# Substitutions in a minibinder against a fasciclin domain

The target is a fasciclin domain-containing protein from Acidobacteriota.

Target sequence: MSVAALLIMCGAQAFAQNGDMKGEMSMQSNTIVDVAMSDARFSMLVELLKEANLVDTLKGAGPFTVFAPTNDAFAKVPAATLARLKSDPEMLRSVLLYHVLGMQVPSSAARTMKAQTAQGSEVQVTVKKGMVMVDKAKVIQADVMASNGVIHAIDSVLMPKMESKMSKKTMK

Starting minibinder: SGPSGMPDAEAEEIAEMFADPLADDLEEYGISKKDFRKGLRKVIRKMDNEDELSALWDKLRNDPEAMKEVAELGKQ

Predicted structure:
Amino acid sequence: MSVAALLIMCGAQAFAQNGDMKGEMSMQSNTIVDVAMSDARFSMLVELLKEANLVDTLKGAGPFTVFAPTNDAFAKVPAATLARLKSDPEMLRSVLLYHVLGMQVPSSAARTMKAQTAQGSEVQVTVKKGMVMVDKAKVIQADVMASNGVIHAIDSVLMPKMESKMSKKTMK
Amino acid sequence: SGPSGMPDAEAEEIAEMFADPLADDLEEYGISKKDFRKGLRKVIRKMDNEDELSALWDKLRNDPEAMKEVAELGKQ
Repeated sequence: MSVAALLIMCGAQAFAQNGDMKGEMSMQSNTIVDVAMSDARFSMLVELLKEANLVDTLKGAGPFTVFAPTNDAFAKVPAATLARLKSDPEMLRSVLLYHVLGMQVPSSAARTMKAQTAQGSEVQVTVKKGMVMVDKAKVIQADVMASNGVIHAIDSVLMPKMESKMSKKTMK
Repeated sequence: SGPSGMPDAEAEEIAEMFADPLADDLEEYGISKKDFRKGLRKVIRKMDNEDELSALWDKLRNDPEAMKEVAELGKQ
């Protein structure tokens, strides 16, 4: 915000109302997407959100909880799997929405539970002896607050069960 | 128990919580979830802090052979 803040001053007339604007979403520089974009650890997540057309969704009113894989977390994904995600927009959206809850769950409210994701299926949250997990991923930094929710950084990518596996639950 | 362990009921609860997220992996690798949970309980009973549990979790989620070793403990 140093010299760049001066360059933003034309738009910053709206910033004179920071923190007191009804639409925390208007000129909010602190939505989940804005926070993720400002942190280099989440550059891969941000690019995938753009590819999936989910940026506007996550700039919405919320409340949201986002389990945000770091770039190191994405590095653990097999290259073939990542390539498939990038080539299949519906699969990419499904995987990304599996990282999103339609409610705000700060670490103080976290307990061992199943939580429904925006993808539609549930994630398993586990809290024991100070360790917090979401499915197989560990939360490595909790409570990164945004204007429309909370981000929890995780150390591996969450993968919903594939549709072919889910289909067998509807037979019989 | 004291500084080197935890109560059996707590160890069982944690073992279930570790086994549930790995259920698909266990099935893929042909590992009995029942044996795995029993073996986990034996390992976890000896643990008493986040660092130990976190290290165990890292090993299990990254290493199918570690899962198999734990399941073998559950058969004993």

All structures and effects on binding described here are computed predictions, not laboratory measurements.

## Step 1: p.Phe18Ile/p.Leu53Tyr

In the starting binder, the first template, Phe18 of helix 1 rests on target Met131 and Met133, and Leu53 of helix 3 on target Lys129. The variant is predicted to bind worse. It has no reliable pose, so the cause is unclear, and the template stands.

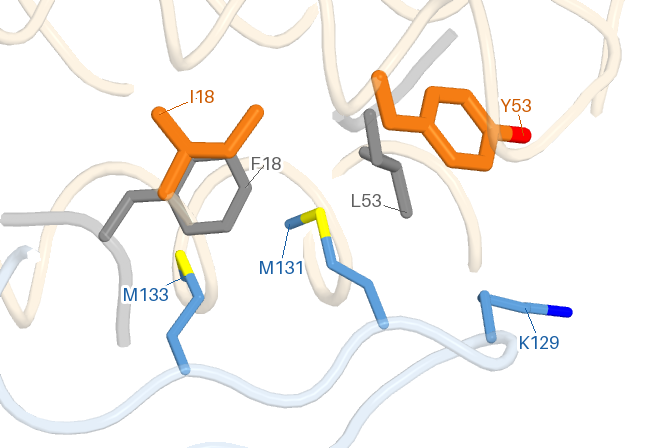
Substitutions p.Phe18Ile/p.Leu53Tyr, with old side chains gray, new ones orange and target Lys129, Met131 and Met133 blue. These views use one predicted model apiece and draw its polar contacts as dashes; some don't hold up in repeat predictions, and the text doesn't count them.

## Step 2: p.Pro21Ala/p.Leu60Val

Binder Pro21 in helix 1 lies against target Asp135, while Leu60 in helix 3 has no lasting target contact. The pair comes out ahead in the prediction and enters the template. Ala21 only grazes target Lys136 and Val60 gains no partner, so contacts explain little. Alanine may steady the helix by restoring the backbone hydrogen bond that proline cannot donate.

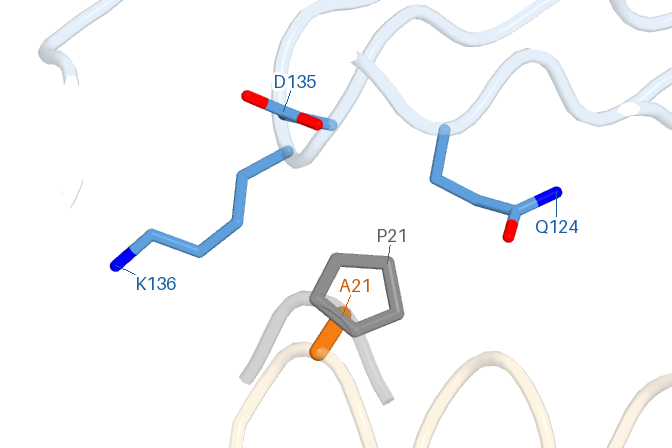
Substitution p.Pro21Ala near target Gln124, Asp135 and Lys136.

## Step 3: p.Ile14Val/p.Phe18Leu

In helix 1, binder Ile14 touches target Lys128, and Phe18 covers target Met131 and Met133. The calculation strongly disfavors the variant. No dependable pose emerges; two smaller side chains may bury too little nonpolar surface.

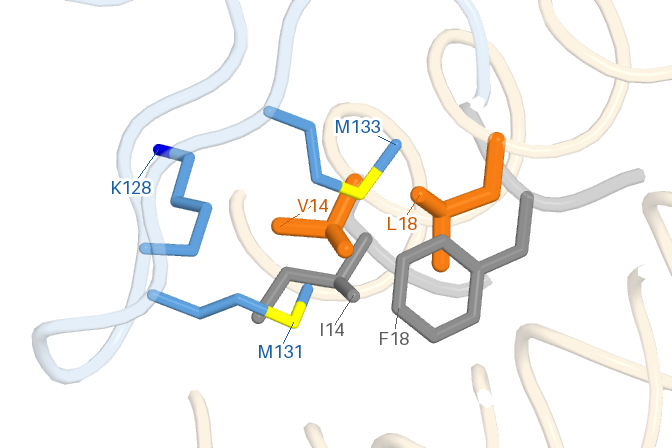
Substitutions p.Ile14Val/p.Phe18Leu beside target Lys128, Met131 and Met133.

## Step 4: p.Asp25Leu/p.Arg61Tyr

Binder Asp25 in helix 1 forms a salt bridge with target Lys136. Binder Arg61 in helix 3 hydrogen-bonds to that lysine's backbone and pairs with target Asp155. The substitutions are predicted to destabilize the complex greatly. The binder's placement becomes uncertain, plausibly because neutral side chains can sustain neither salt bridge.

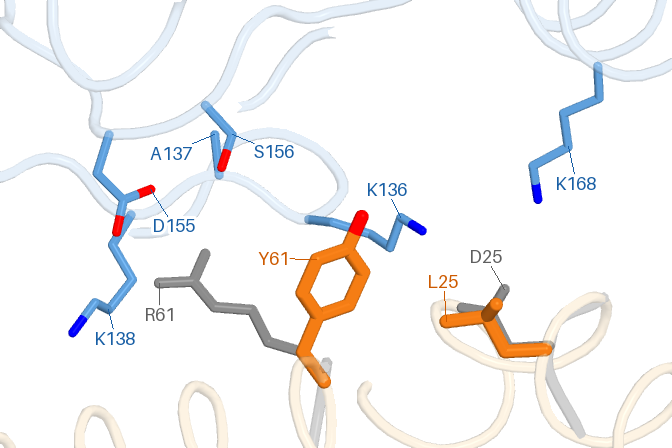
Variant p.Asp25Leu/p.Arg61Tyr laid onto the template's pose, near target Lys136, Lys138 and Asp155.

## Step 5: p.Glu10Gly/p.Met17Glu/p.Asp25Ser

Along binder helix 1, Glu10 touches target Lys129, Met17 lies on target Thr112, Thr126 and Lys128, and Asp25 pairs with target Lys136. The variant comes out far behind in the prediction, without a trustworthy pose. Glycine may loosen the helix, glutamate may bury a charge, and serine cannot form a salt bridge; their effects are inseparable here.

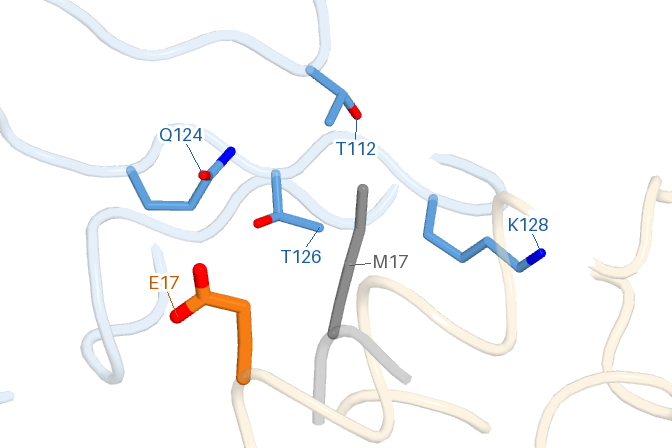
Substitution p.Met17Glu among target Thr112, Gln124, Thr126 and Lys128.

## Step 6: p.Ile14Trp/p.Asn62Asp

Binder Ile14 contacts target Lys128, while Asn62 in helix 3 has no regular partner. The variant is predicted to bind better and becomes the template.

Trp14 spreads over target Lys128, Lys129 and Met131, and Asp62 forms a salt bridge with target Lys136. Binder Met17 gains target Met133, although binder Glu50 and Leu53 lose contacts. A broad ring suits methionine and the hydrocarbon stems of lysines, and an acid suits this basic surface, so either substitution could be responsible.

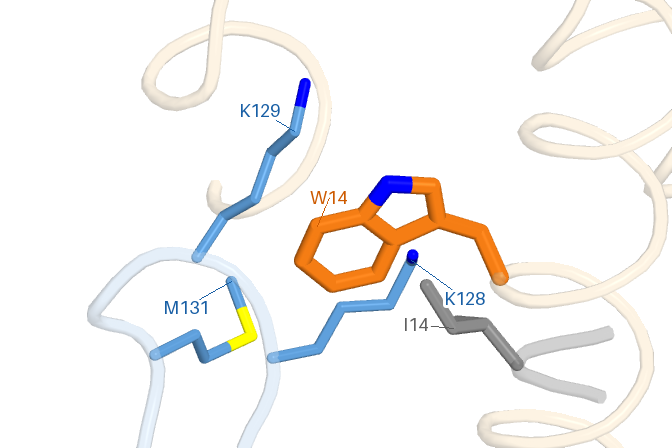
Substitution p.Ile14Trp beside target Lys128, Lys129 and Met131.

## Step 7: p.Met6Pro/p.Asp8Glu/p.Trp57Phe

Binder Met6, in a loop, and Asp8, in helix 1, make no persistent target contact. Trp57 in helix 3 sits on target Met133, Lys136 and Lys138 and hydrogen-bonds to the Lys136 backbone. The set is predicted to stabilize the complex, and all three join the template.

Phe57 keeps the same neighbors without the hydrogen bond, while Pro6 and Glu8 stay off the interface. Binder Ala21 now reaches target Met133, and Asp62 switches from target Lys136 to Lys76. The smaller ring may let the helices settle better, though its effect is not isolated.

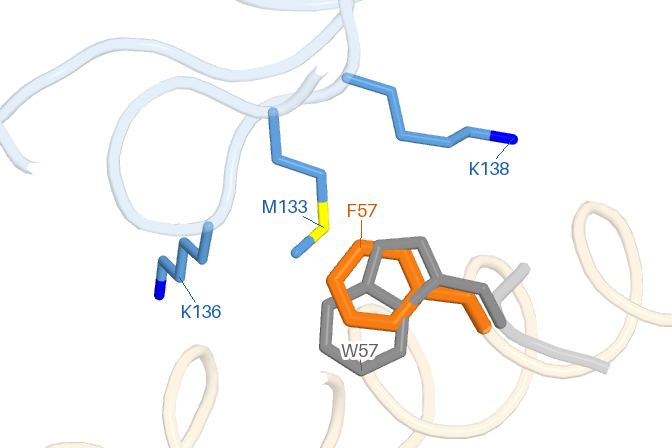
Substitution p.Trp57Phe against target Met133, Lys136 and Lys138.

## Step 8: p.Asp24Asn/p.Asp25Phe/p.Phe57Leu

Binder Asp24 in helix 1 brushes target Lys161 and Lys168, Asp25 pairs with target Lys136 and Lys168, and Phe57 covers target Met133, Lys136 and Lys138. The variant is predicted to bind much worse. Its pose is unresolved, perhaps because two negative charges and a well-seated ring disappear together.

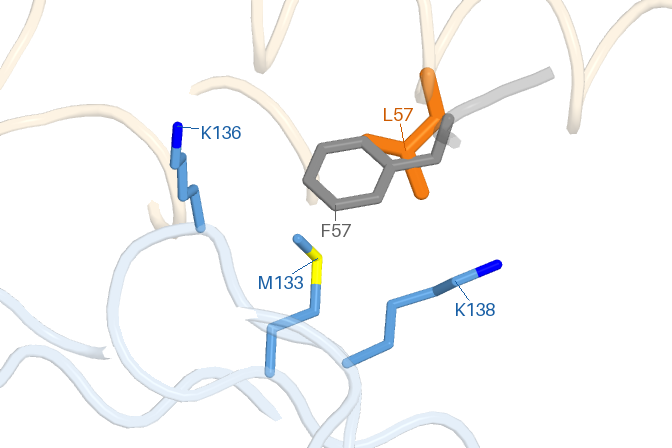
Substitution p.Phe57Leu near target Met133, Lys136 and Lys138.

## Step 9: p.Ser54Asp/p.Phe57Leu

In helix 3, binder Ser54 hydrogen-bonds to target Lys138, which Phe57 also touches. This pair is heavily disfavored by the calculation. Asp54 forms a salt bridge with Lys138, but binder Asp58 loses its own, and Leu57 retains only target Met133. One ion pair apparently just replaces another while packing shrinks.

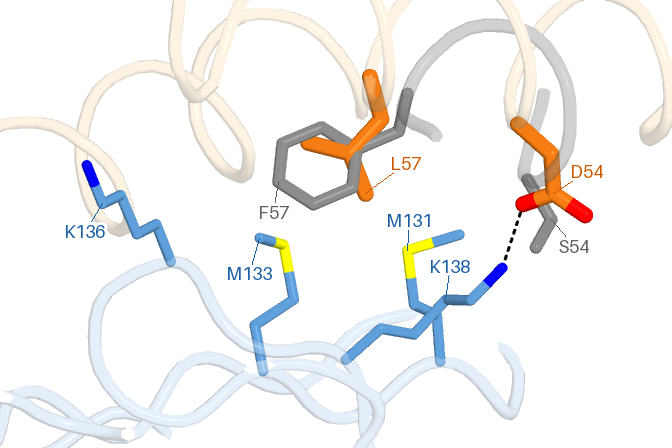
Substitutions p.Ser54Asp/p.Phe57Leu with target Met131, Met133, Lys136 and Lys138.

## Step 10: p.Ala21Phe/p.Asp24Glu/p.Asp58Met

Binder Ala21 touches target Met133, Asp24 skims target Lys161 and Lys168, and Asp58 pairs with target Lys138 near the like-charged Asp155. The prediction puts the variant far behind, with no settled pose. Crowding at position 21 or the lost salt bridge may outweigh any relief of repulsion.

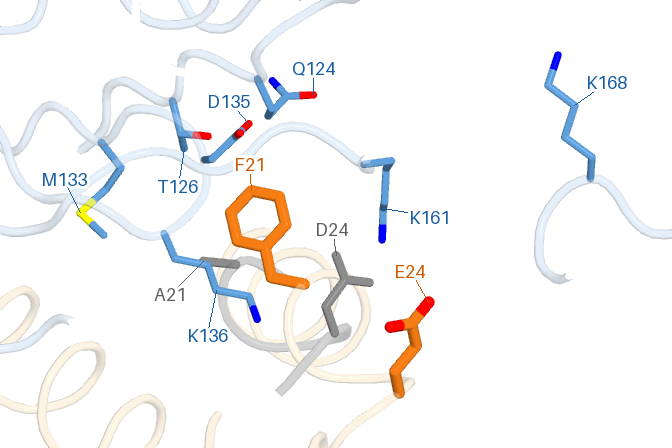
Substitutions p.Ala21Phe/p.Asp24Glu near target Met133, Lys136, Lys161 and Lys168.

## Step 11: p.Asp24Arg/p.Leu53Ala

Both binder residues make marginal contacts, Asp24 with target Lys161 and Lys168, and Leu53 with target Met131. Replacing them is predicted to destabilize the complex sharply. Arg24 hydrogen-bonds to target Tyr98 and the Met159 backbone and leans on Lys161, while binder Phe18 shifts from target Met131 to Met133. The new bonds may not repay placing a positive charge among lysines and trimming a leucine.

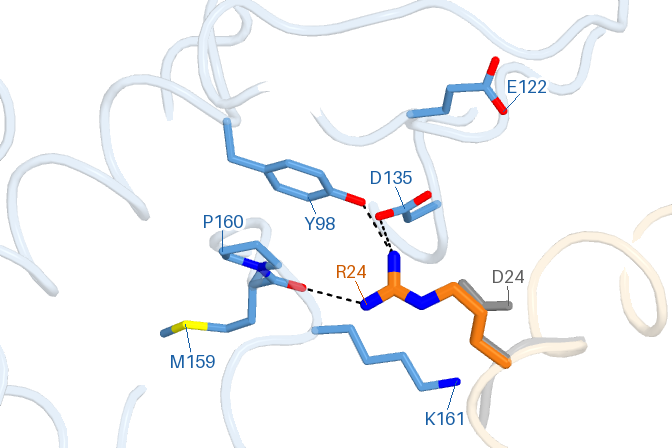
Substitution p.Asp24Arg near target Tyr98, Met159 and Lys161, with the old binder laid onto the new pose.

## Step 12: p.Glu10Asn/p.Ser54Tyr

Binder Glu10 forms a salt bridge with target Lys129, and Ser54 hydrogen-bonds to target Lys138. Much worse binding is predicted. Asn10 has no steady partner and Tyr54 lies on target Met131, which seems a poor exchange for two polar links to lysines.

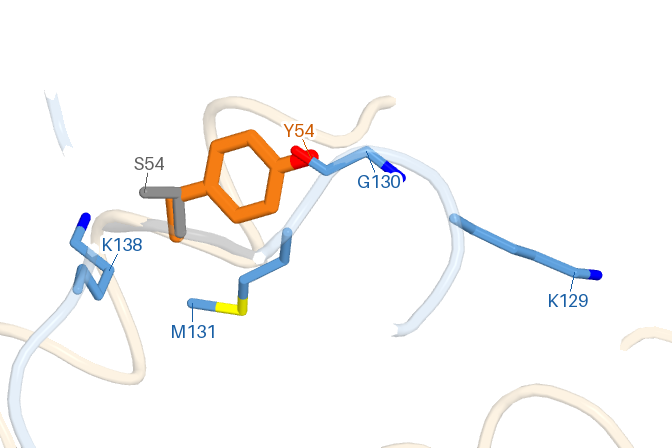
Substitution p.Ser54Tyr with target Lys129, Gly130, Met131 and Lys138.

## Step 13: p.Met17Phe/p.Asp62Gln

Binder Met17 nestles among target Thr126, Lys128, Met131 and Met133, while Asp62 pairs with target Lys76. The variant is strongly disfavored by the calculation and cannot be placed reliably. A rigid ring may not fit where methionine bends, and glutamine lacks the charge for Lys76.

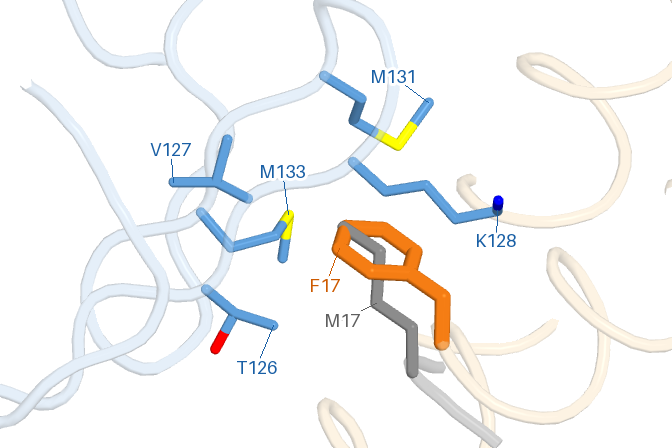
Substitution p.Met17Phe among target Thr126, Lys128, Met131 and Met133.

## Step 14: p.Met17Leu/p.Phe57Leu

Binder Met17 and Phe57 both touch target Met133 and nearby lysines, from different helices. The double leucine variant comes out far behind in the prediction. Leu17 keeps only target Thr126, and Leu57 loses target Lys136. Hydrophobicity alone seems insufficient without the right reach and shape.

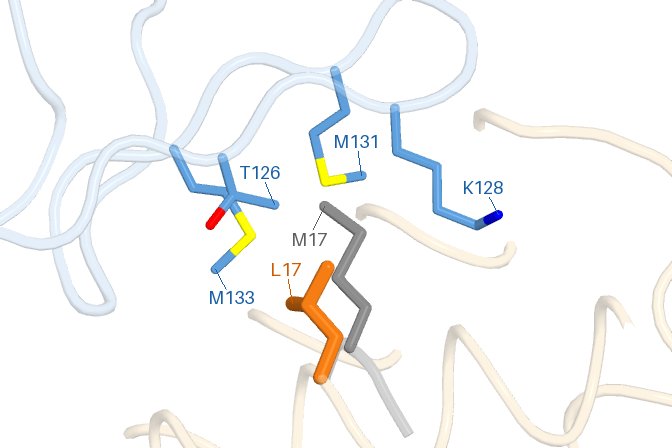
Substitution p.Met17Leu among target Thr126, Lys128, Met131 and Met133.

## Step 15: p.Glu13Asp/p.Ser54Arg

Binder Glu13 in helix 1 pairs with target Lys128, and Ser54 bonds to target Lys138. The variant is predicted to bind far worse. Asp13, probably too short, scarcely reaches Lys128, and Arg54 rests on target Met131 without serine's hydrogen bonds. A new salt bridge from binder Asp24 to target Lys161 does not compensate.

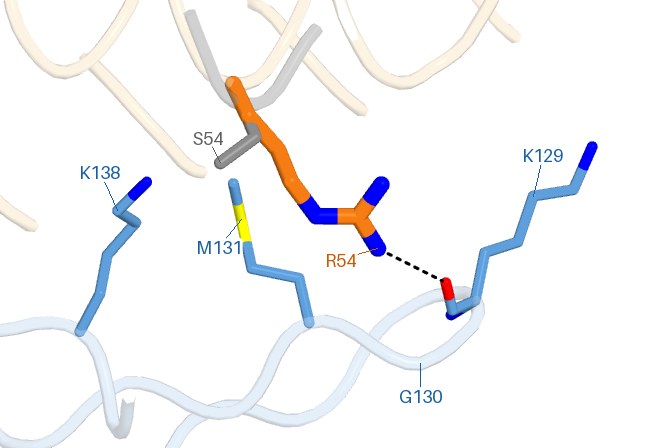
Substitution p.Ser54Arg with target Lys129, Gly130, Met131 and Lys138.

## Step 16: p.Glu10Leu/p.Asp62Asn

Binder Glu10 and Asp62 form salt bridges with target Lys129 and Lys76, respectively. Neutralizing both is predicted to destabilize the complex severely. No convincing pose remains, suggesting that one or both charges help orient the binder.

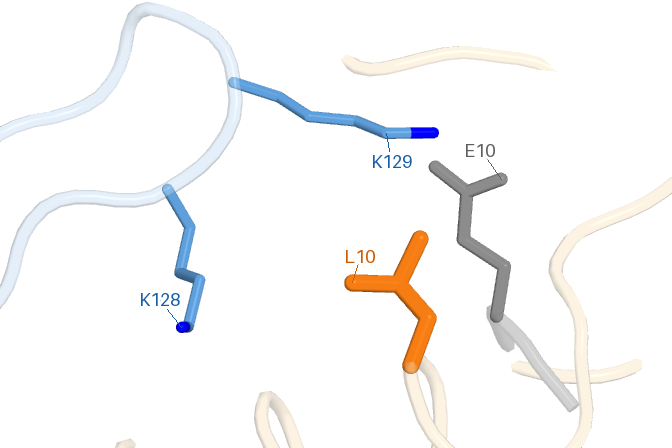
Substitution p.Glu10Leu beside target Lys128 and Lys129.

## Step 17: p.Ala21Phe/p.Asp62Glu

Binder Ala21 meets target Met133, and Asp62 pairs with target Lys76. The calculation disfavors the variant by a wide margin and leaves its placement uncertain. Because glutamate preserves the charge, suspicion falls on bulk at position 21, as in step 10, although the longer acid may also contribute.

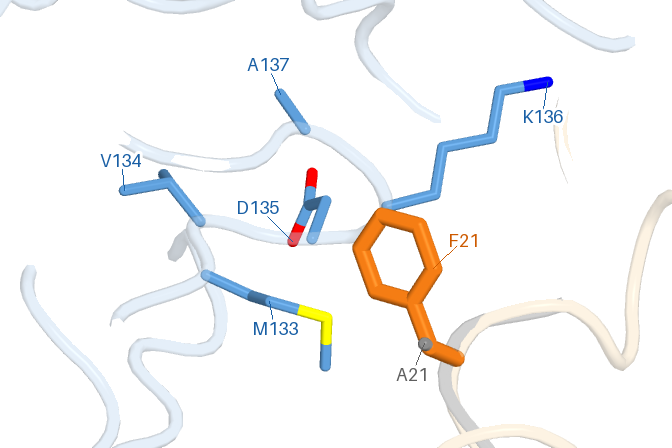
Substitution p.Ala21Phe, with the variant laid onto the template's pose, near target Met133, Asp135 and Lys136.

## The resulting design

The best design is the template from step 7, carrying p.Met6Pro/p.Asp8Glu/p.Ile14Trp/p.Pro21Ala/p.Trp57Phe/p.Leu60Val/p.Asn62Asp. It is predicted to bind far better than the start, with a confidently modelled interface.

Final sequence: SGPSGPPEAEAEEWAEMFADALADDLEEYGISKKDFRKGLRKVIRKMDNEDELSALFDKVRDDPEAMKEVAELGKQ

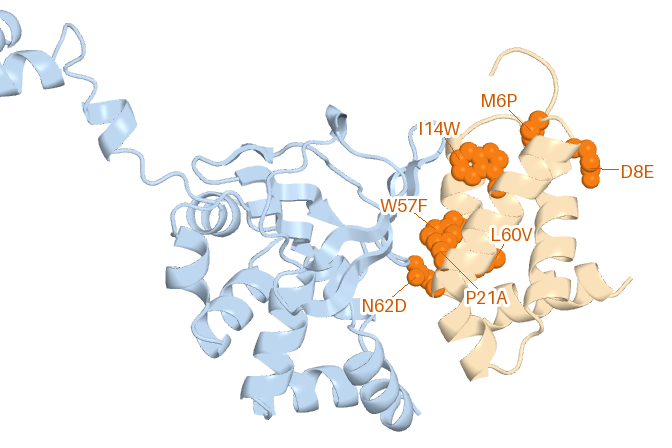
The final complex, with the target pale blue, the binder pale orange and side chains that differ from the start as orange spheres.

## What this target wants from a binder

The predictions favor nonpolar cover over target Met131, Met133 and the surrounding lysine stems. The binder supplies it with aromatic rings at 14, 18 and 57, a flexible methionine at 17 and a small alanine at 21.

Around this core, they favor acids facing lysines: binder Glu10, Glu13, Asp25, Glu28, Asp58 and Asp62 meet target Lys129, Lys128, Lys136, Lys168, Lys138 and Lys76, respectively. Binder Ser54 offers a small hydrogen-bonding partner to target Lys138, and binder Arg61 pairs with target Asp155.

The predictions disfavor variants that shrink the core rings, replace Met17 or Arg61, enlarge Ala21 or Ser54, shorten Glu13, or remove the charge of interface acids. Since every substitution comes with others, these preferences are inferences from combinations.